Nanobody substitutions at the interface with a Paenibacillus PqqD family protein

The starting design was a nanobody (VHH) that sat across the strands and helices of a PqqD family protein from an unclassified Paenibacillus, making contact mainly through CDR2 and CDR3. All structures and binding effects described here were predicted by computation, not measured.

Target sequence: MKNKINKHLIVYEEDEEIILLNLVDNKFFALDFISSIFWKQINLEKENKEIVDYISKQFEVTKEQVQKDLEIFLRDLKKSGVIITE

Starting nanobody: QVQLQESGGGLVQPGGSLRLSCAASGDFDSSFTVGWYRQAPGHQRELVAVKRPGWPPIYTESVKGRFTISRDNARKMVYLQMNSLKPEDTAVYYCNAHPGGSGVIDIGKYFYWGQGTQVTVSS

A model of the two together, with the target as the first chain:
Amino acid sequence: MKNKINKHLIVYEEDEEIILLNLVDNKFFALDFISSIFWKQINLEKENKEIVDYISKQFEVTKEQVQKDLEIFLRDLKKSGVIITE
Amino acid sequence: QVQLQESGGGLVQPGGSLRLSCAASGDFDSSFTVGWYRQAPGHQRELVAVKRPGWPPIYTESVKGRFTISRDNARKMVYLQMNSLKPEDTAVYYCNAHPGGSGVIDIGKYFYWGQGTQVTVSS
């Protein structure tokens, strides 16, 4: 499944943190270090399975744990309006 | 709501060791992702270590093998053991935590920081 990023989003990176501003509702969100890694993979337009495989190998985390974390991450991004489903 | 308080900083000679402590109070629990950041004068704040439940600890390259993050959930404590200290490690060290979940955080609500503790490594 491919995730579509809201076009009205400002992305700001400072101090190894990513801050997202949703211009539709003027809400700010911060991504912690690990979630910023997920974000960068999503911006490369990778499929969810590919993201899970990459991160599992890179950080020595089980695929089950990475899949769970990615699902929660995407759900929260959708709830915050950062990504949309079409 | 969570409060974080660091301690254990100080002056140490190169090659020495320090153990930083971070005491958490309030609604802190084992689901939290915890970490340590540092900021030297004239530099941006940088990650030192982060520990997400279910993940191995992640360290910035310059401290890997010398620093160890750990936690005591029963005492609500987070630690950074710092060995083989170098002058380049001189900085204010900050404890950081946020609740379990995605790491997508509404700014100002759930991303908690301590006030910092100074570590100085010089002869």

Numbering is sequential along each chain and follows no antibody scheme. In CDR2, Trp55 lay among target Ile34, Phe38, Ile55, Phe59 and Val61 and hydrogen-bonded to Asp69, while Arg52 formed salt bridges with target Asp32 and Asp69. In CDR3, Val104 met target Phe29, Leu31, Phe73 and Leu77, Ile105 paired its backbone with target Ala30, and Ile107 rested on the neighbouring strand surface. The framework approached target Asp15 and Glu16.

The P53M and S102T variant looked like a wash for predicted binding. Binder Pro53 had no stable target contact, and methionine only grazed target Gln65. Threonine kept the hydrogen bond from binder Ser102 to target Asp76 but lost its packing against Ile72, Phe73 and Asp76. The starting design remained the parent sequence, the best so far and the basis for the next variant.

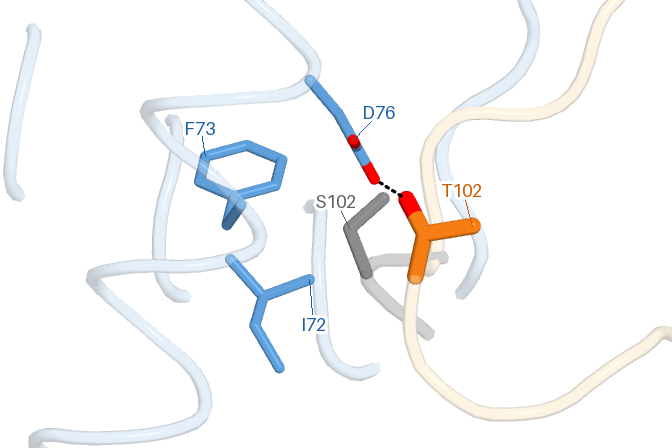
S102T, with the old side chain in gray, the new one in orange, and target Ile72, Phe73 and Asp76 in blue. Each close-up shows one of several predicted models, with close polar atoms joined by dashes; the description keeps to bonds found in a majority of the models.

Combining R52W, W55F, S102Y and G103F gave what was predicted to be a far worse binder. The variant could not be placed reliably on the target, so there were no new contacts to interpret. The substitutions removed the arginine's charge and the tryptophan's hydrogen-bond donor and put large rings at small CDR3 positions. Any of these could have been responsible, and none was kept.

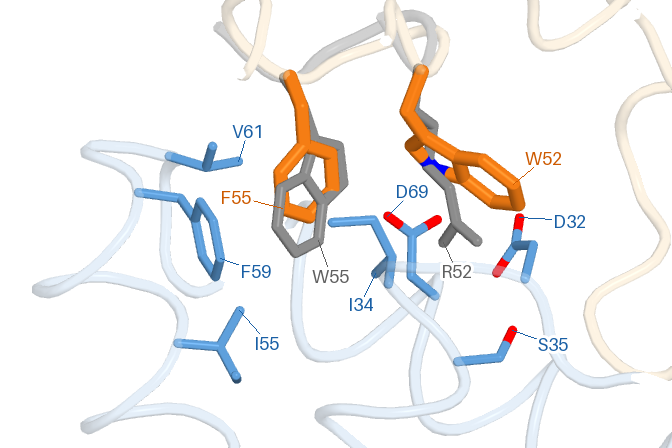
W55F and R52W, shown with target Asp32, Ile34, Ile55, Phe59 and Asp69.

Once V50L and F111R were made, the modelled interaction was strengthened. In CDR2, Val50 had only brushed target Phe33, whereas the longer leucine settled against Ile34. In CDR3, Phe111 had rested on target Ala30 and Asp32, and arginine instead formed a salt bridge with Glu17. Binder Tyr37 also gained a hydrogen bond to that glutamate, although some framework contact with target Asp15 and Glu16 was lost. Both fuller packing and charge pairing may have helped, and the pair entered the parent sequence.

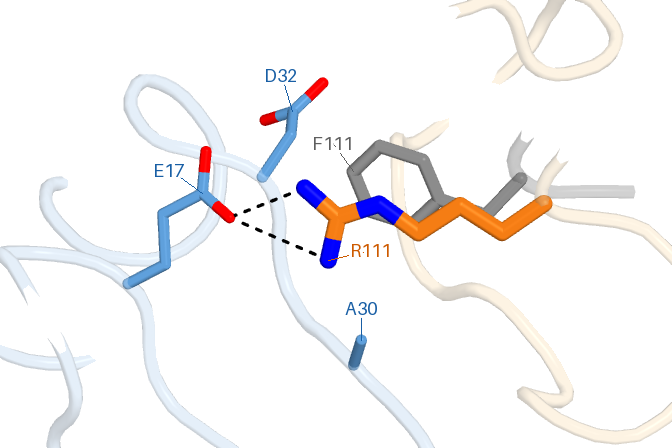
F111R beside target Glu17, Ala30 and Asp32.

When it came to T33I with R52P, predicted binding got far worse, and the pair was dropped. Binder position 33 made only glancing contact with target Asp32 before and after. Proline at 52 still met target Ile34 but could not replace the arginine's salt bridges to Asp32 and Asp69 or its hydrogen bond to Ser35. Binder Trp55 also lost contact with target Phe38. The missing arginine seemed the likelier cause, though it was not isolated here.

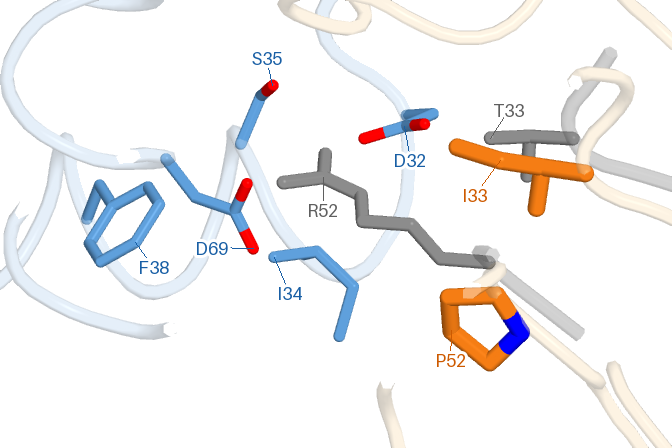
R52P and T33I with target Asp32, Ile34, Ser35, Phe38 and Asp69.

It seemed that G103L left predicted affinity higher. Binder Gly103 had made a backbone hydrogen bond to target Asp32. Leucine lay against target Asp69, Ile72 and Phe73, with its backbone bonded to Ser35 and Asp76, and the backbones of binder Gly101 and Val104 gained bonds to target Arg75 and Asp76, respectively. Filling this space against the helix apparently outweighed the losses, which included the links from binder Arg52 to target Asp32 and Ser35. Leu103 was carried forward.

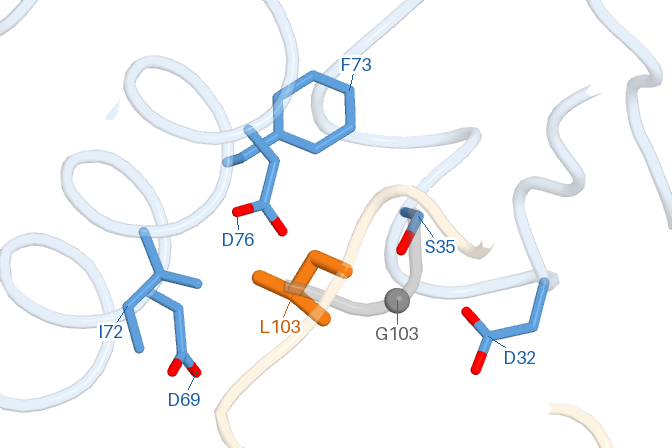
G103L among target Asp32, Ser35, Asp69, Ile72, Phe73 and Asp76.

The variant with R52Y, S102N, I107L and R111S looked like a large step backward in the predictions and was set aside. Binder Tyr52 offered target Asp69 a hydrogen bond and packing in place of a salt bridge, and Ser111 lost the bridge to target Glu17. Binder Leu107 reproduced the isoleucine's strand contacts, while Asn102 stayed peripheral. Removing positive charges that faced an acidic surface was the most plausible explanation.

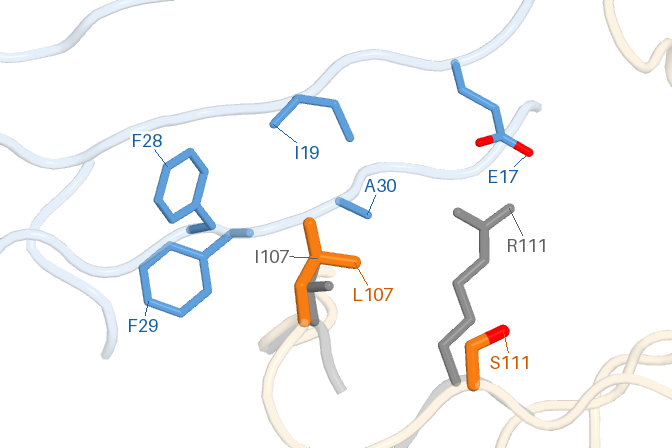
I107L and R111S with target Glu17, Ile19, Phe28, Phe29 and Ala30.

Together, I58F, G108D, K109E and Y110E gave a better predicted binder, which became the parent sequence. Binder Ile58 had touched target Phe33 and Ile34, and the broader phenylalanine lay against Glu16 and Phe33. Binder Leu50 gained contact with target Phe33, as did binder Ile105 with target Ala30. CDR3 positions 108 to 110 had no lasting target contact before or after. The contacts therefore pointed toward Phe58, but an indirect effect of the acidic residues could not be excluded.

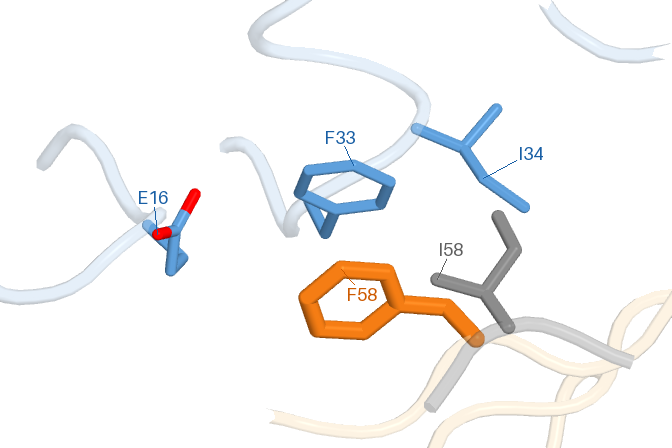
I58F next to target Glu16, Phe33 and Ile34.

Once R52F was made, the computed interaction was severely undermined. The phenylalanine still touched target Ile34 and lay against Asp69, but the salt bridge was gone. Binder Leu50 also lost contact with target Ile34, and binder Leu47 its backbone bond to target Asp15. This single substitution showed the importance of Arg52, which was retained. A nonpolar ring probably left the target's carboxylate partly covered with no compensating charge.

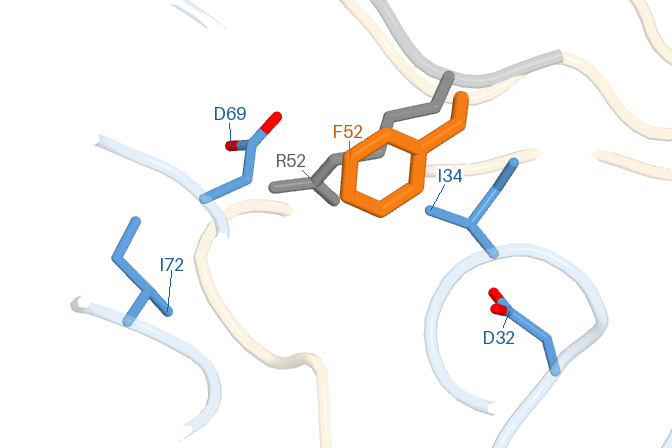
R52F with target Asp32, Ile34, Asp69 and Ile72.

With T33S, G54L, I105L and R111T, modelled binding got worse. Binder Ser33 lost a marginal contact with target Asp32, while Leu54 made fuller contact with target Gln65. Binder Leu105 kept the backbone bond to target Ala30 without the packing, and Thr111 reached neither that alanine nor target Glu17. Binder Arg52 regained its links to target Asp32 and Ser35, but Trp55 lost target Phe38. No single substitution could be blamed, and the parent sequence stood.

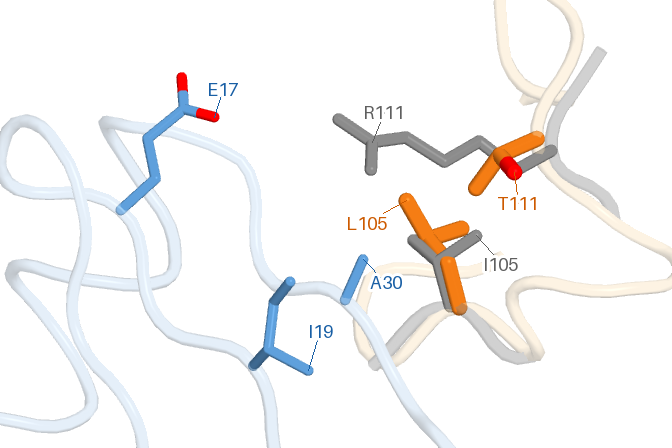
I105L and R111T near target Glu17, Ile19 and Ala30.

L50A appeared to leave predicted affinity lower. Binder Leu50 had spanned target Asp32, Phe33 and Ile34, whereas alanine reached only Phe33. Minor gains elsewhere did not compensate, which suggested that this position needed a hydrophobic side chain long enough to cover the start of the target helix. Leucine stayed.

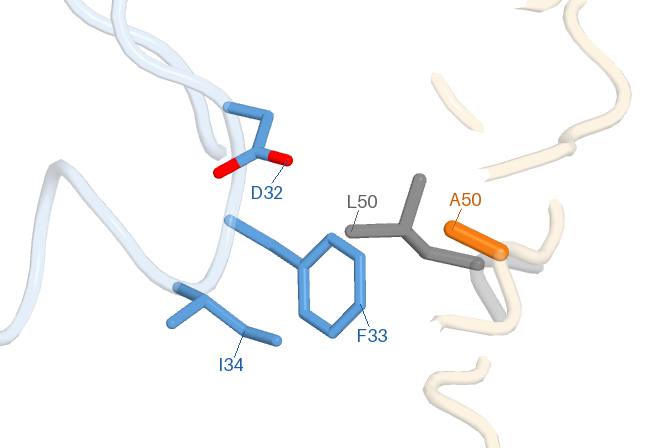
L50A beside target Asp32, Phe33 and Ile34.

The L103I and I105W variant looked like a major setback for predicted binding and was not kept. Binder Ile103 retained the leucine's contacts and added packing with target Ser35, while Trp105 kept its hold on target Ala30 and extended to Asp32. The losses were nearby: binder Ile107 no longer lay against target Phe29 or Ala30, and binder Arg111 also left that alanine. The bulky tryptophan may have displaced its neighbours, or the β-branched isoleucine may have fitted poorly. The contacts did not fully explain so large a drop.

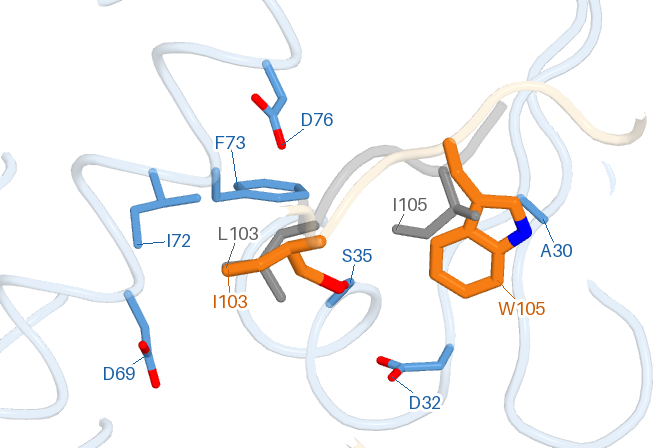
L103I and I105W with target Ala30, Asp32, Ser35, Asp69, Ile72, Phe73 and Asp76.

R111Y was, by prediction, probably a neutral change. Tyrosine replaced the salt bridge to target Glu17 with a hydrogen bond and kept contact with Ala30. A long side chain with a polar tip thus seemed sufficient at binder position 111, even without a charge. The parent sequence kept arginine.

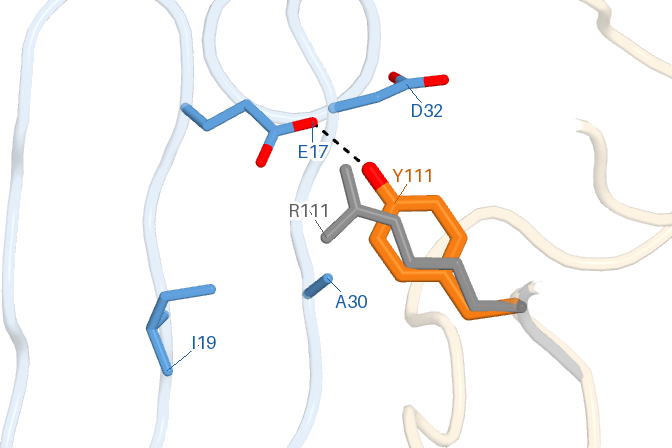
R111Y with target Glu17, Ile19, Ala30 and Asp32.

Once P53N was made, the predicted interaction was preserved much as in the parent sequence. Proline and asparagine each only skimmed target Gln65, as methionine had earlier, consistent with a tolerant CDR2 position at the rim of the interface. Pro53 was left in place.

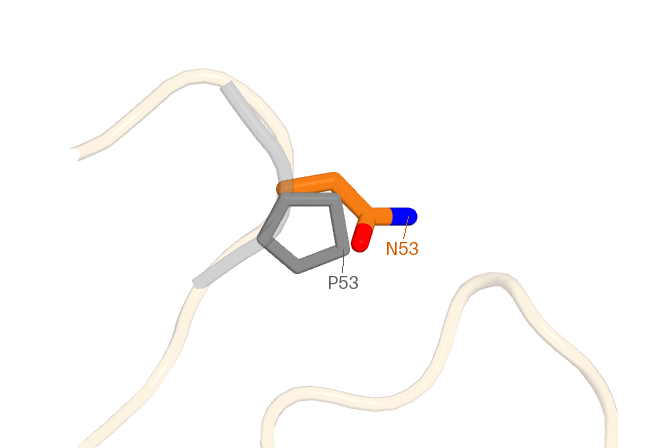
P53N, with no target residue close enough to be drawn.

As for F58Y, computed binding stayed about where it was. The ring still lay against target Glu16 and Phe33, and its hydroxyl added a hydrogen bond to Glu16, while binder Leu50 lost contact with target Phe33. The new bond may have done little more than replace bonds to water. Phe58 was retained.

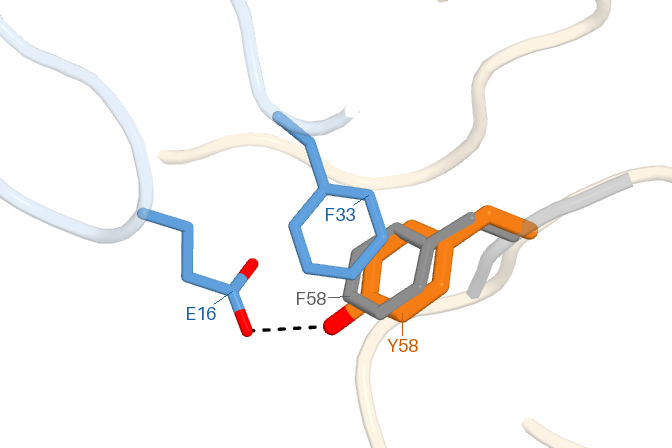
F58Y beside target Glu16 and Phe33.

It seemed that G101A with L103T left expected affinity lower, and neither was adopted. Binder Ala101 lost the glycine's backbone bond to target Arg75. Binder Thr103 kept its backbone bonds and its contact with target Phe73 and added a hydrogen bond to Asp76, but no longer covered Asp69 or Ile72. Binder Val104 lost its backbone bond to target Asp76, although Arg52 recovered target Asp32 and Ser35. Much of what came with G103L was undone, plausibly because threonine was too short and polar.

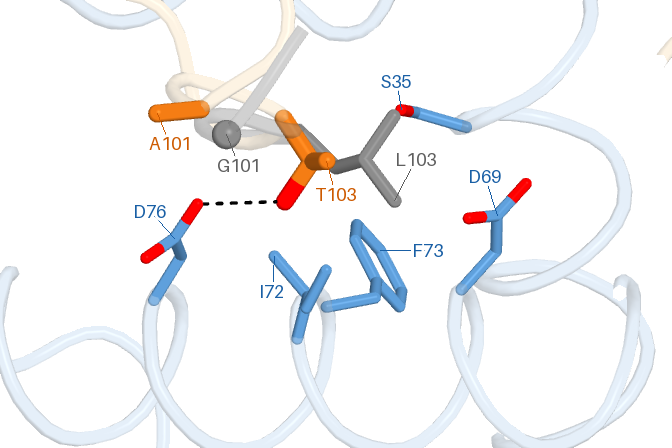
L103T and G101A with target Ser35, Asp69, Ile72, Phe73 and Asp76.

The G101R variant looked about level with the parent sequence in predicted binding and was not taken up. Binder Arg101 made only faint contact with target Ile72 and Asp76, and the backbone bond to Arg75 disappeared. That bond therefore seemed dispensable, making L103T the likelier source of the preceding decline.

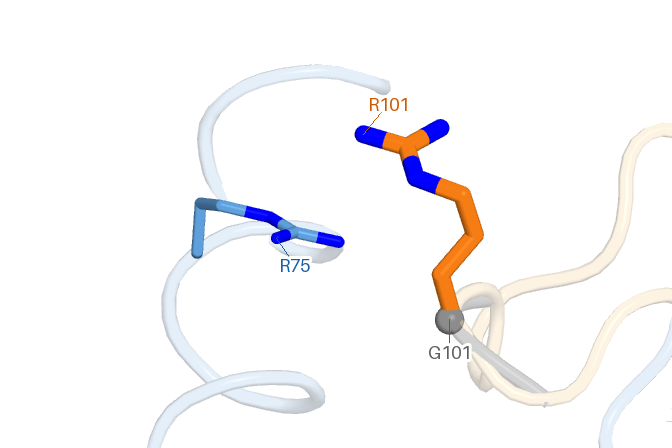
G101R near target Arg75.

The best design overall carried V50L, I58F, G103L, G108D, K109E, Y110E and F111R. It had a confidently modelled interface and was predicted to bind far better than the starting nanobody.

Final sequence: QVQLQESGGGLVQPGGSLRLSCAASGDFDSSFTVGWYRQAPGHQRELVALKRPGWPPFYTESVKGRFTISRDNARKMVYLQMNSLKPEDTAVYYCNAHPGGSLVIDIDEERYWGQGTQVTVSS

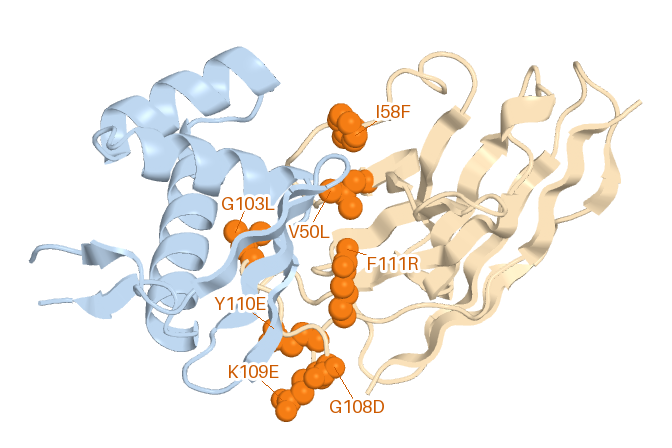
The whole final complex, with the target in pale blue, the binder in pale orange and the side chains that differ from the start as orange spheres.

Against this target, the predictions favored hydrophobic packing combined with partners for the surrounding acidic residues. The clearest preferences, each supported by a single substitution, were arginine at binder position 52 to pair with target Asp69, leucine at 103 against target Ile72 and Phe73, and leucine over alanine at 50 to cover target Asp32 to Ile34. Binder Trp55, Val104, Ile105 and Ile107 supplied much of the remaining packing and the backbone pairing with the target strand, though none was varied alone. Binder position 58 accepted phenylalanine or tyrosine, position 111 accepted arginine or tyrosine reaching target Glu17, and positions 53 and 101 tolerated change without benefit.

The predictions disfavored replacing binder Arg52 with an uncharged ring or shrinking Leu50 to alanine. On the less direct evidence of combined substitutions, they also argued against short polar residues at binder position 111, β-branched or aromatic residues at 103, and tryptophan at 105.